# Side-chain changes in a minibinder for a gamma-glutamylcyclotransferase family protein

How does a binder grip a site built mostly from loops, where arginines and lysines lie among acidic groups, nonpolar side chains and exposed backbone? Polar groups that give up water need new partners, and nonpolar surfaces need a matching shape. The target posing this problem is a gamma-glutamylcyclotransferase family protein from Rhizobiaceae. All structures and binding outcomes here are computational predictions, not assay measurements.

The target sequence, possibly one domain of the protein: MLYFAYGSNMDPAQMTERCPDVRFAGLGCLPDHILCFPRRSMKRRCGVSSVQPQANHDTWGVLWELSDQDLAALDKNEGYHPDRDPLANAYNRVTVTINHEGSWVEAETYIASPQQGTHLPNIAYLKHLRDGASHHALPEAYRTFLASLLDDSSS

The starting 88-residue minibinder: ESERERLRRLKRKADLLINAFYDYVFDREEELGRELSEEEIDEAAYEFARRALEEEYDRDDITEDDVAELARFLKELFDDLLEAEGSV

Backbone model:
Amino acid sequence: MLYFAYGSNMDPAQMTERCPDVRFAGLGCLPDHILCFPRRSMKRRCGVSSVQPQANHDTWGVLWELSDQDLAALDKNEGYHPDRDPLANAYNRVTVTINHEGSWVEAETYIASPQQGTHLPNIAYLKHLRDGASHHALPEAYRTFLASLLDDSSS
Amino acid sequence: ESERERLRRLKRKADLLINAFYDYVFDREEELGRELSEEEIDEAAYEFARRALEEEYDRDDITEDDVAELARFLKELFDDLLEAEGSV
């Protein structure tokens, strides 16, 4: 099962810890979506990432190959329950079409149930995104974008 | 309204409220500089449920059983969401 990670699960150390059977499957681009922070996590004490539709913006990330067991564990870690009202989940798992090296593949990803207000990630959370992007050599323009997020996020 | 229909309605209400309740608890913990105890969260769920029912139904027939059921559904959802990491 292909999984598209655009947040802190791009970090291979974190991803391997959560999904022991995971295999790297390459880079992916989700077109016409922009990274956003529509909710907070009590566990992280900060805003956490999602993507939302936005013309002429691309979200880059990592494609992972998961076992069924690892996918089920990931669902729990993201607060997705397929039999529950989507409004009550923290994230909802959806199928998206990802550009991988010029070809289109289907992958699972997570979209946050939004909360009202402004939510900001913290430096520790952003470090996972930045380290993951650097490790996998995501496009330089996208790495620059991630580096520019919340220049005063220490507040 | 049957008991089954009543509980389904209250559970749906909890689904609509859980994100606001989650934010409420988050903000309270930030204000206090500590985590709320289980008892404090239970009390907050009851207060949140009562306010939500009184504001949204615009009627006098809200029962304590309705508040208790909504608070219980909110607490169940809340306990589940505490594990959500937002790693994605």
């Amino acid at each position: 099962m292909l999984y598209f990670a655009y947040g802190s699960n791009m970090d291979p150390a974190q991803m391997t810890e959560r999904c022991p059977d995971v295999r790297f499957a390459g880079l992916g681009c989700l077109p016409d979506h922009i990274l956003c922070f529509p909710r907070r996590s009590m566990k992280r004490r900060c805003g956490v990432s999602s993507v939302q539709p936005q013309a002429n913006h691309d979200t880059w990330g990592v494609l992972w190959e998961l076992s069924d067991q690892d996918l089920a564990a990931l669902d729990k870690n993201e607060g997705y329950h397929p039999d529950r009202d989507p409004l009550a989940n923290a994230y909802n798992r959806v199928t998206v079409t990802i550009n991988h090296e010029g070809s289109w593949v289907e992958a699972e990803t997570y979209i946050a149930s939004p909360q009202q207000g402004t939510h900001l990630p913290n430096i520790a959370y952003l470090k996972h995104l930045r380290d993951g992007a650097s490790h996998h050599a995501l496009p330089e323009a996208y790495r620059t974008f991630l580096a520019s997020l919340l220049d005063d996020s220490s507040s | 309204e049957s008991e089954r229909e009543r509980l389904r309605r209250l559970k749906r209400k909890a689904d609509l409220l859980i994100n606001a309740f989650y934010d409420y608890v988050f903000d309270r913990e930030e204000e206090l500089g500590r985590e709320l105890s289980e008892e404090e969260i239970d009390e907050a769920a009851y207060e949140f449920a009562r306010r939500a029912l009184e504001e949204e139904y615009d009627r006098d027939d809200i029962t304590e059983d309705d508040v208790a059921e909504l608070a219980r559904f909110l607490k169940e959802l809340f306990d589940d969401l505490l594990e959500a990491e937002g790693s994605v």

The binder meets the target through helix 1, helix 3 and a C-terminal tail. Each variant makes one change to the incumbent, the best design so far, and is compared with it.

## Y22F

Removing the hydroxyl of binder Y22, in helix 1, gives a variant predicted to bind worse. Tyrosine rests against target M42 and hydrogen bonds to its backbone, while phenylalanine keeps only the nonpolar contact. Binder N19 and D23 also lose their polar links to target R39 and R40, respectively, so the cost may extend beyond the hydroxyl itself.

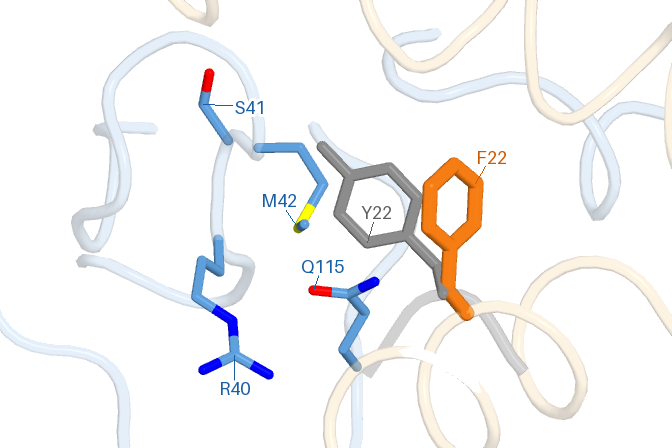
Y22F, with the old side chain in gray, the new one in orange, and target R40, S41, M42 and Q115 in blue. Here and below, any dashes link polar atoms that lie close in one sampled model; the description keeps to bonds found in a majority of the models.

## L82M

In helix 3, L82M leaves predicted binding about the same. Both leucine and methionine lie against target M42, suggesting that either nonpolar shape serves here. The starting design remains the incumbent.

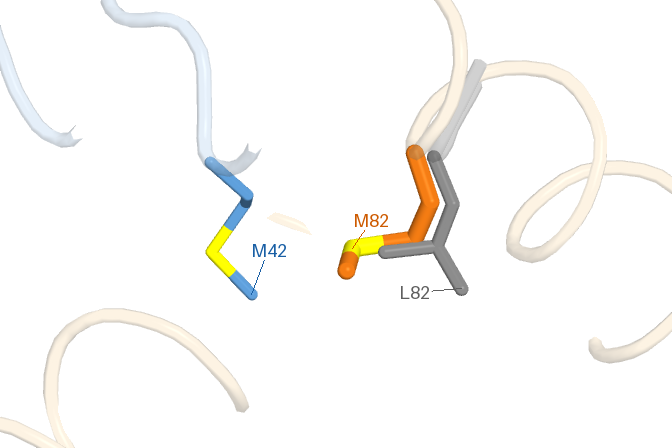
L82M beside target M42.

## I18F

The predicted effect of I18F, in helix 1, is negative. Isoleucine fits against target A88, whereas phenylalanine only grazes it. A flat, rigid ring probably cannot present the same surface as the branched chain, so a larger residue ends up making less contact.

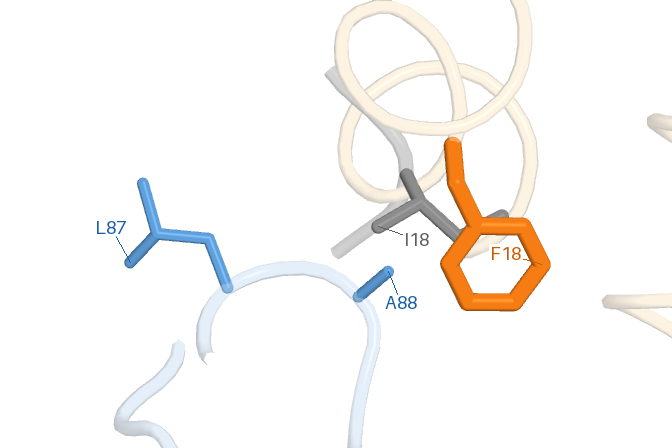
I18F near target L87 and A88.

## E29I

Further along helix 1, E29I makes no appreciable difference to predicted binding. Glutamate forms a salt bridge with target R45, while isoleucine merely brushes that residue and M42. Neighbouring binder acids rearrange: E30 switches from target R45 to R40, and E35 takes up R45, which may compensate.

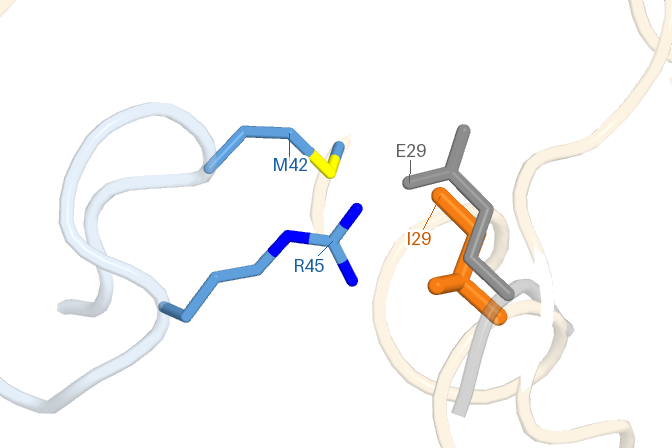
E29I with target M42 and R45.

## E29Q

The amide counterpart, E29Q, is also predicted to bind about as well as the incumbent. Glutamine has only a glancing contact with target M42, and binder positions 29 and 30 both lose their salt bridges to target R45. No replacement appears, which suggests that these bridges contribute little net stability, as is common for ion pairs exposed to water.

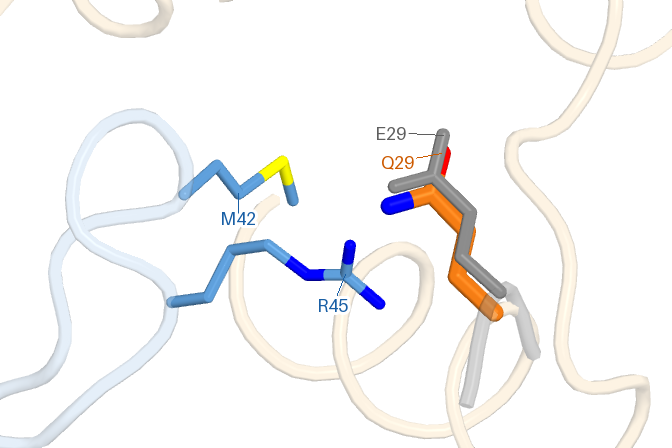
E29Q alongside target M42 and R45.

## Y22H

Y22H has a neutral predicted effect. Histidine stays against target M42 and trades the hydrogen bond to its backbone for one to target Q115. Taken with Y22F, this suggests that the position benefits from a ring able to hydrogen bond, although the partner can vary. Tyrosine stays.

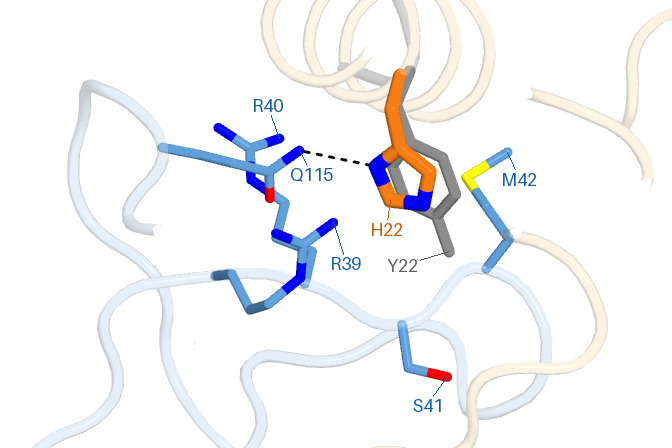
Y22H among target R39, R40, S41, M42 and Q115.

## L81A

With L81A, in helix 3, the variant is predicted to bind far worse. Leucine reaches target A90, but alanine makes no lasting contact with the target. In helix 1, binder N19, Y22 and D23 also lose their polar links to target R39, M42 and R40, respectively. The bulk of leucine may therefore help seat both helices.

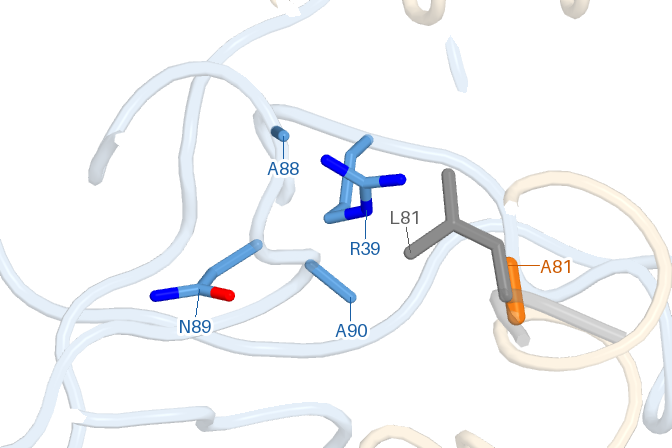
L81A with target R39, A88, N89 and A90.

## F26W

Enlarging a helix 1 ring through F26W leaves predicted binding essentially unchanged. Phenylalanine lies along target R40, S41, M42 and R45, and tryptophan covers much the same stretch, exchanging S41 for C46. Binder Y22 gains contact with target R40, while binder N19 loses its hydrogen bond to target R39. The loop seems to accommodate extra ring area without rewarding it.

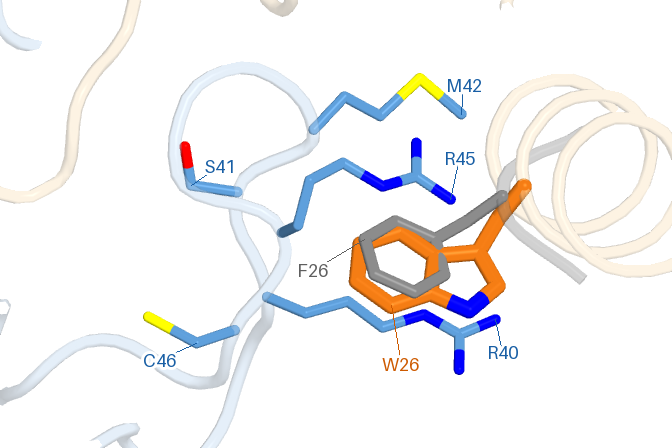
F26W against target R40, S41, M42, R45 and C46.

## E85H

In the tail, E85H is predicted to bind much like the incumbent. Glutamate's salt bridges to target R18 and K43 give way to a hydrogen bond with R18 and close contact with R18, K43 and N77. The binder backbone here keeps its hydrogen bonds to target R44 and N77, which may help explain why the charge is dispensable.

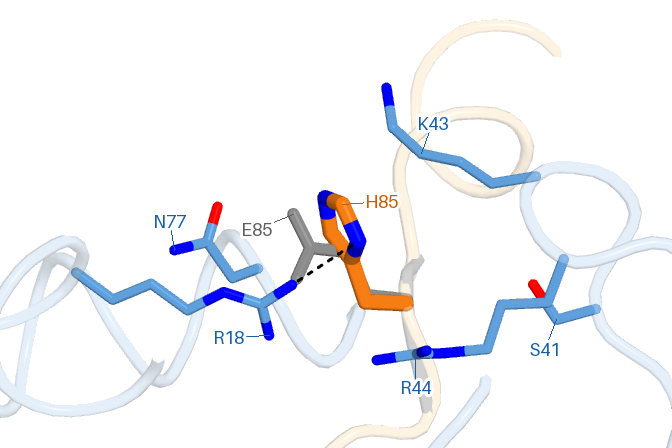
E85H amid target R18, S41, K43, R44 and N77.

## E29M

The predicted effect of E29M is neutral. Methionine gives up the salt bridge to target R45 and settles against target M42, while binder E30 and E35 rearrange as in E29I. Acidic, amide and nonpolar side chains all fare alike here, and the incumbent keeps its glutamate.

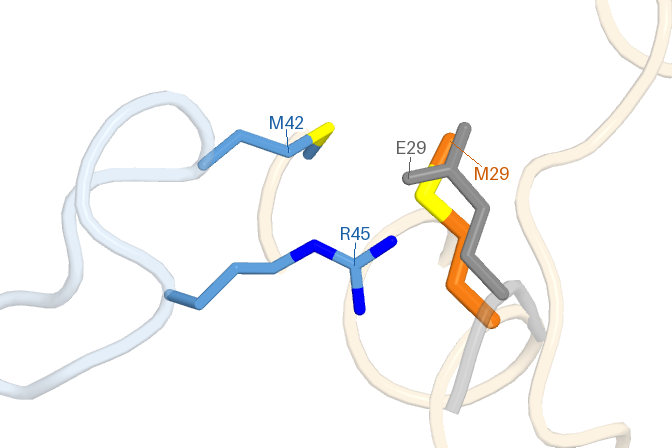
E29M next to target M42 and R45.

## F26Y

Adding a hydroxyl through F26Y yields a variant predicted to bind better. Tyrosine preserves the ring's contacts with target R40, S41, M42 and R45, and adds hydrogen bonds to the backbone of R45 and C46. Loops often leave backbone groups available, and a hydroxyl on an already well-placed ring can reach them at little cost. That plausibly explains why tyrosine helps where tryptophan does not. F26Y is carried forward in the new incumbent.

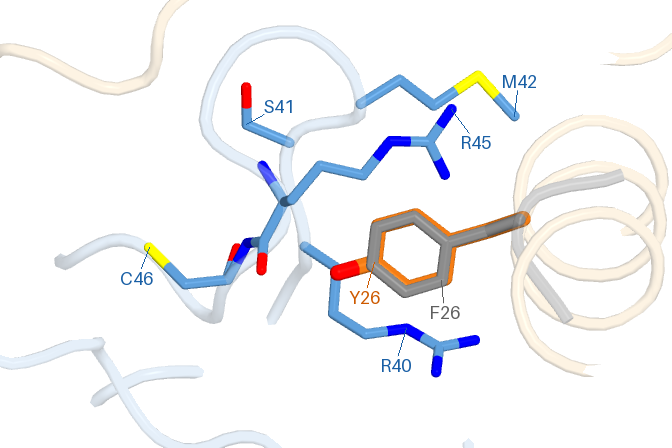
F26Y against target R40, S41, M42, R45 and C46.

## D80E

Lengthening a helix 3 acid with D80E hardly alters predicted binding relative to the new incumbent. Either side chain forms a salt bridge with target R84, whose flexibility probably absorbs the extra methylene. Aspartate is retained.

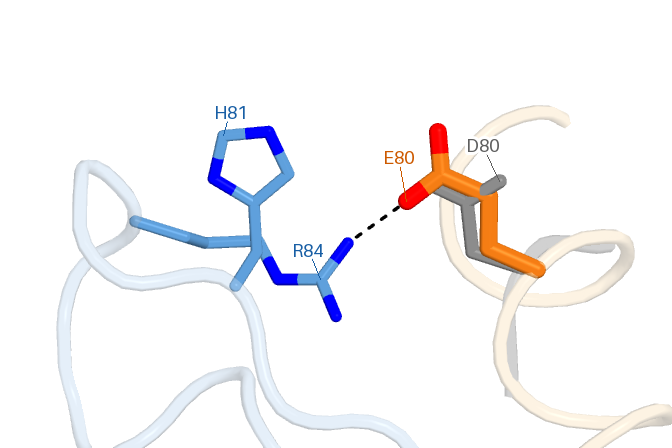
D80E near target H81 and R84.

## Y26D

Y26D has a negative predicted effect. Aspartate forms a salt bridge with target R40 but loses tyrosine's contacts with S41, M42, R45 and C46, including the backbone hydrogen bonds. Binder D23 and D27 also lose their own bridges to that arginine. The new charge apparently competes for a partner already engaged, while giving up the ring's broad coverage.

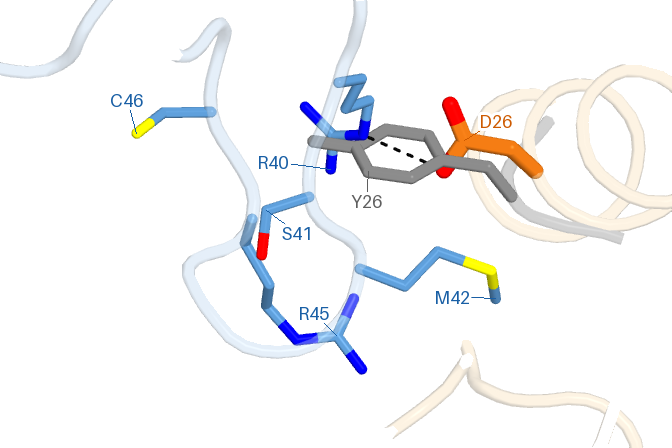
Y26D with target R40, S41, M42, R45 and C46.

## V25I

Predicted binding holds steady with V25I, in helix 1. Valine and isoleucine both touch target M42, and the added carbon finds no new partner. The change is not kept.

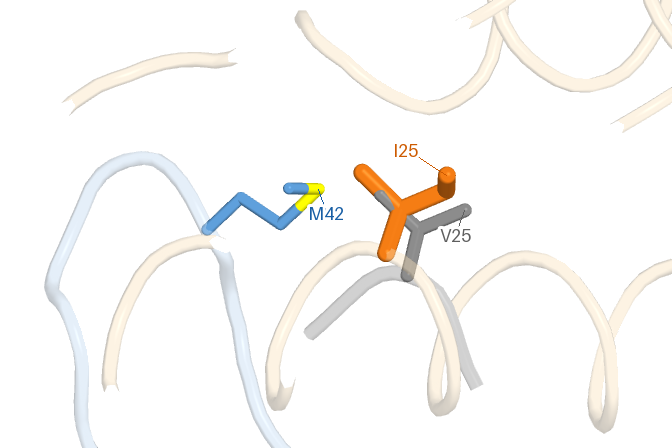
V25I beside target M42.

## N19Y

The helix 1 variant N19Y is predicted to bind far worse. Asparagine hydrogen bonds to target R39 and the backbone of L87. Tyrosine bonds to target R39, S113 and the backbone of N89, and lies against L87, S113 and Q115. Elsewhere, binder E29 and L81 lose packing with target R45 and N89, respectively. These contacts do not readily explain so large a penalty, though the bulky ring may disturb how the helix sits.

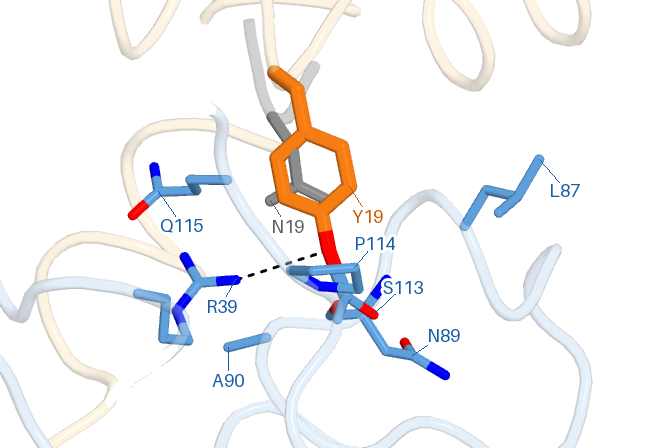
N19Y among target R39, L87, N89, S113 and Q115.

## G86F

For G86F, in the tail, the predicted effect is positive. Glycine offers only backbone hydrogen bonds, to target E78 and Y125. Phenylalanine instead bonds backbone to backbone with target N77, and nestles among R39, S41, V48, E78, A90 and Y91. The ring probably fills space that glycine leaves empty, meeting nonpolar groups and the carbon portions of polar side chains.

Binder L81 loses contact with target N89 and A90, while binder L16 gains contact with target L87 and binder N19 adds a hydrogen bond to the backbone of target N89. G86F joins F26Y in the incumbent.

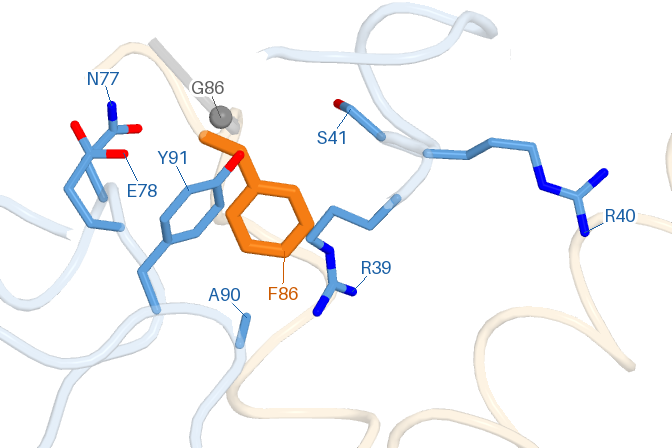
G86F surrounded by target R39, S41, N77, E78, A90 and Y91.

## The final design: F26Y and G86F

The best design overall carries F26Y and G86F. It is predicted to bind far better than the starting design, and its interface is modelled with confidence.

Its sequence: ESERERLRRLKRKADLLINAFYDYVYDREEELGRELSEEEIDEAAYEFARRALEEEYDRDDITEDDVAELARFLKELFDDLLEAEFSV

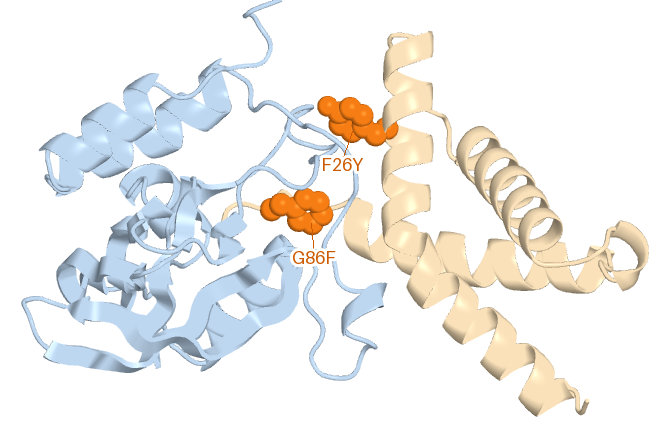
The whole final complex, with the target in pale blue, the binder in pale orange and the side chains changed by F26Y and G86F as orange spheres.

## What this target wants from a binder

The predictions favor aromatic rings matched to their surroundings. At binder position 26, that means tyrosine, which covers the target loop from R40 to C46 and hydrogen bonds to its backbone. At binder position 86, it means phenylalanine, lodged near target V48, A90 and Y91.

Elsewhere on the binder, they favor a hydrogen-bonding ring at 22, a compact polar asparagine at 19 and a branched aliphatic chain at 18. Leucine is strongly preferred to alanine at 81, although that comparison precedes G86F. Binder positions 25 and 82 accept either of the nonpolar side chains tried against target M42. The tail's S87 and V88 make extensive modelled contacts, including backbone pairing with target Y6, G7 and S8, but no variant tests their importance.

Binder acids complement the target's basic residues, yet the charge at 29 or 85 can be removed with little predicted effect, and either acid serves at 80. The changes to avoid, according to the predictions, are bulky rings at 18 or 19, a purely nonpolar ring at 22, truncation at 81, and trading the ring at 26 for a short acid.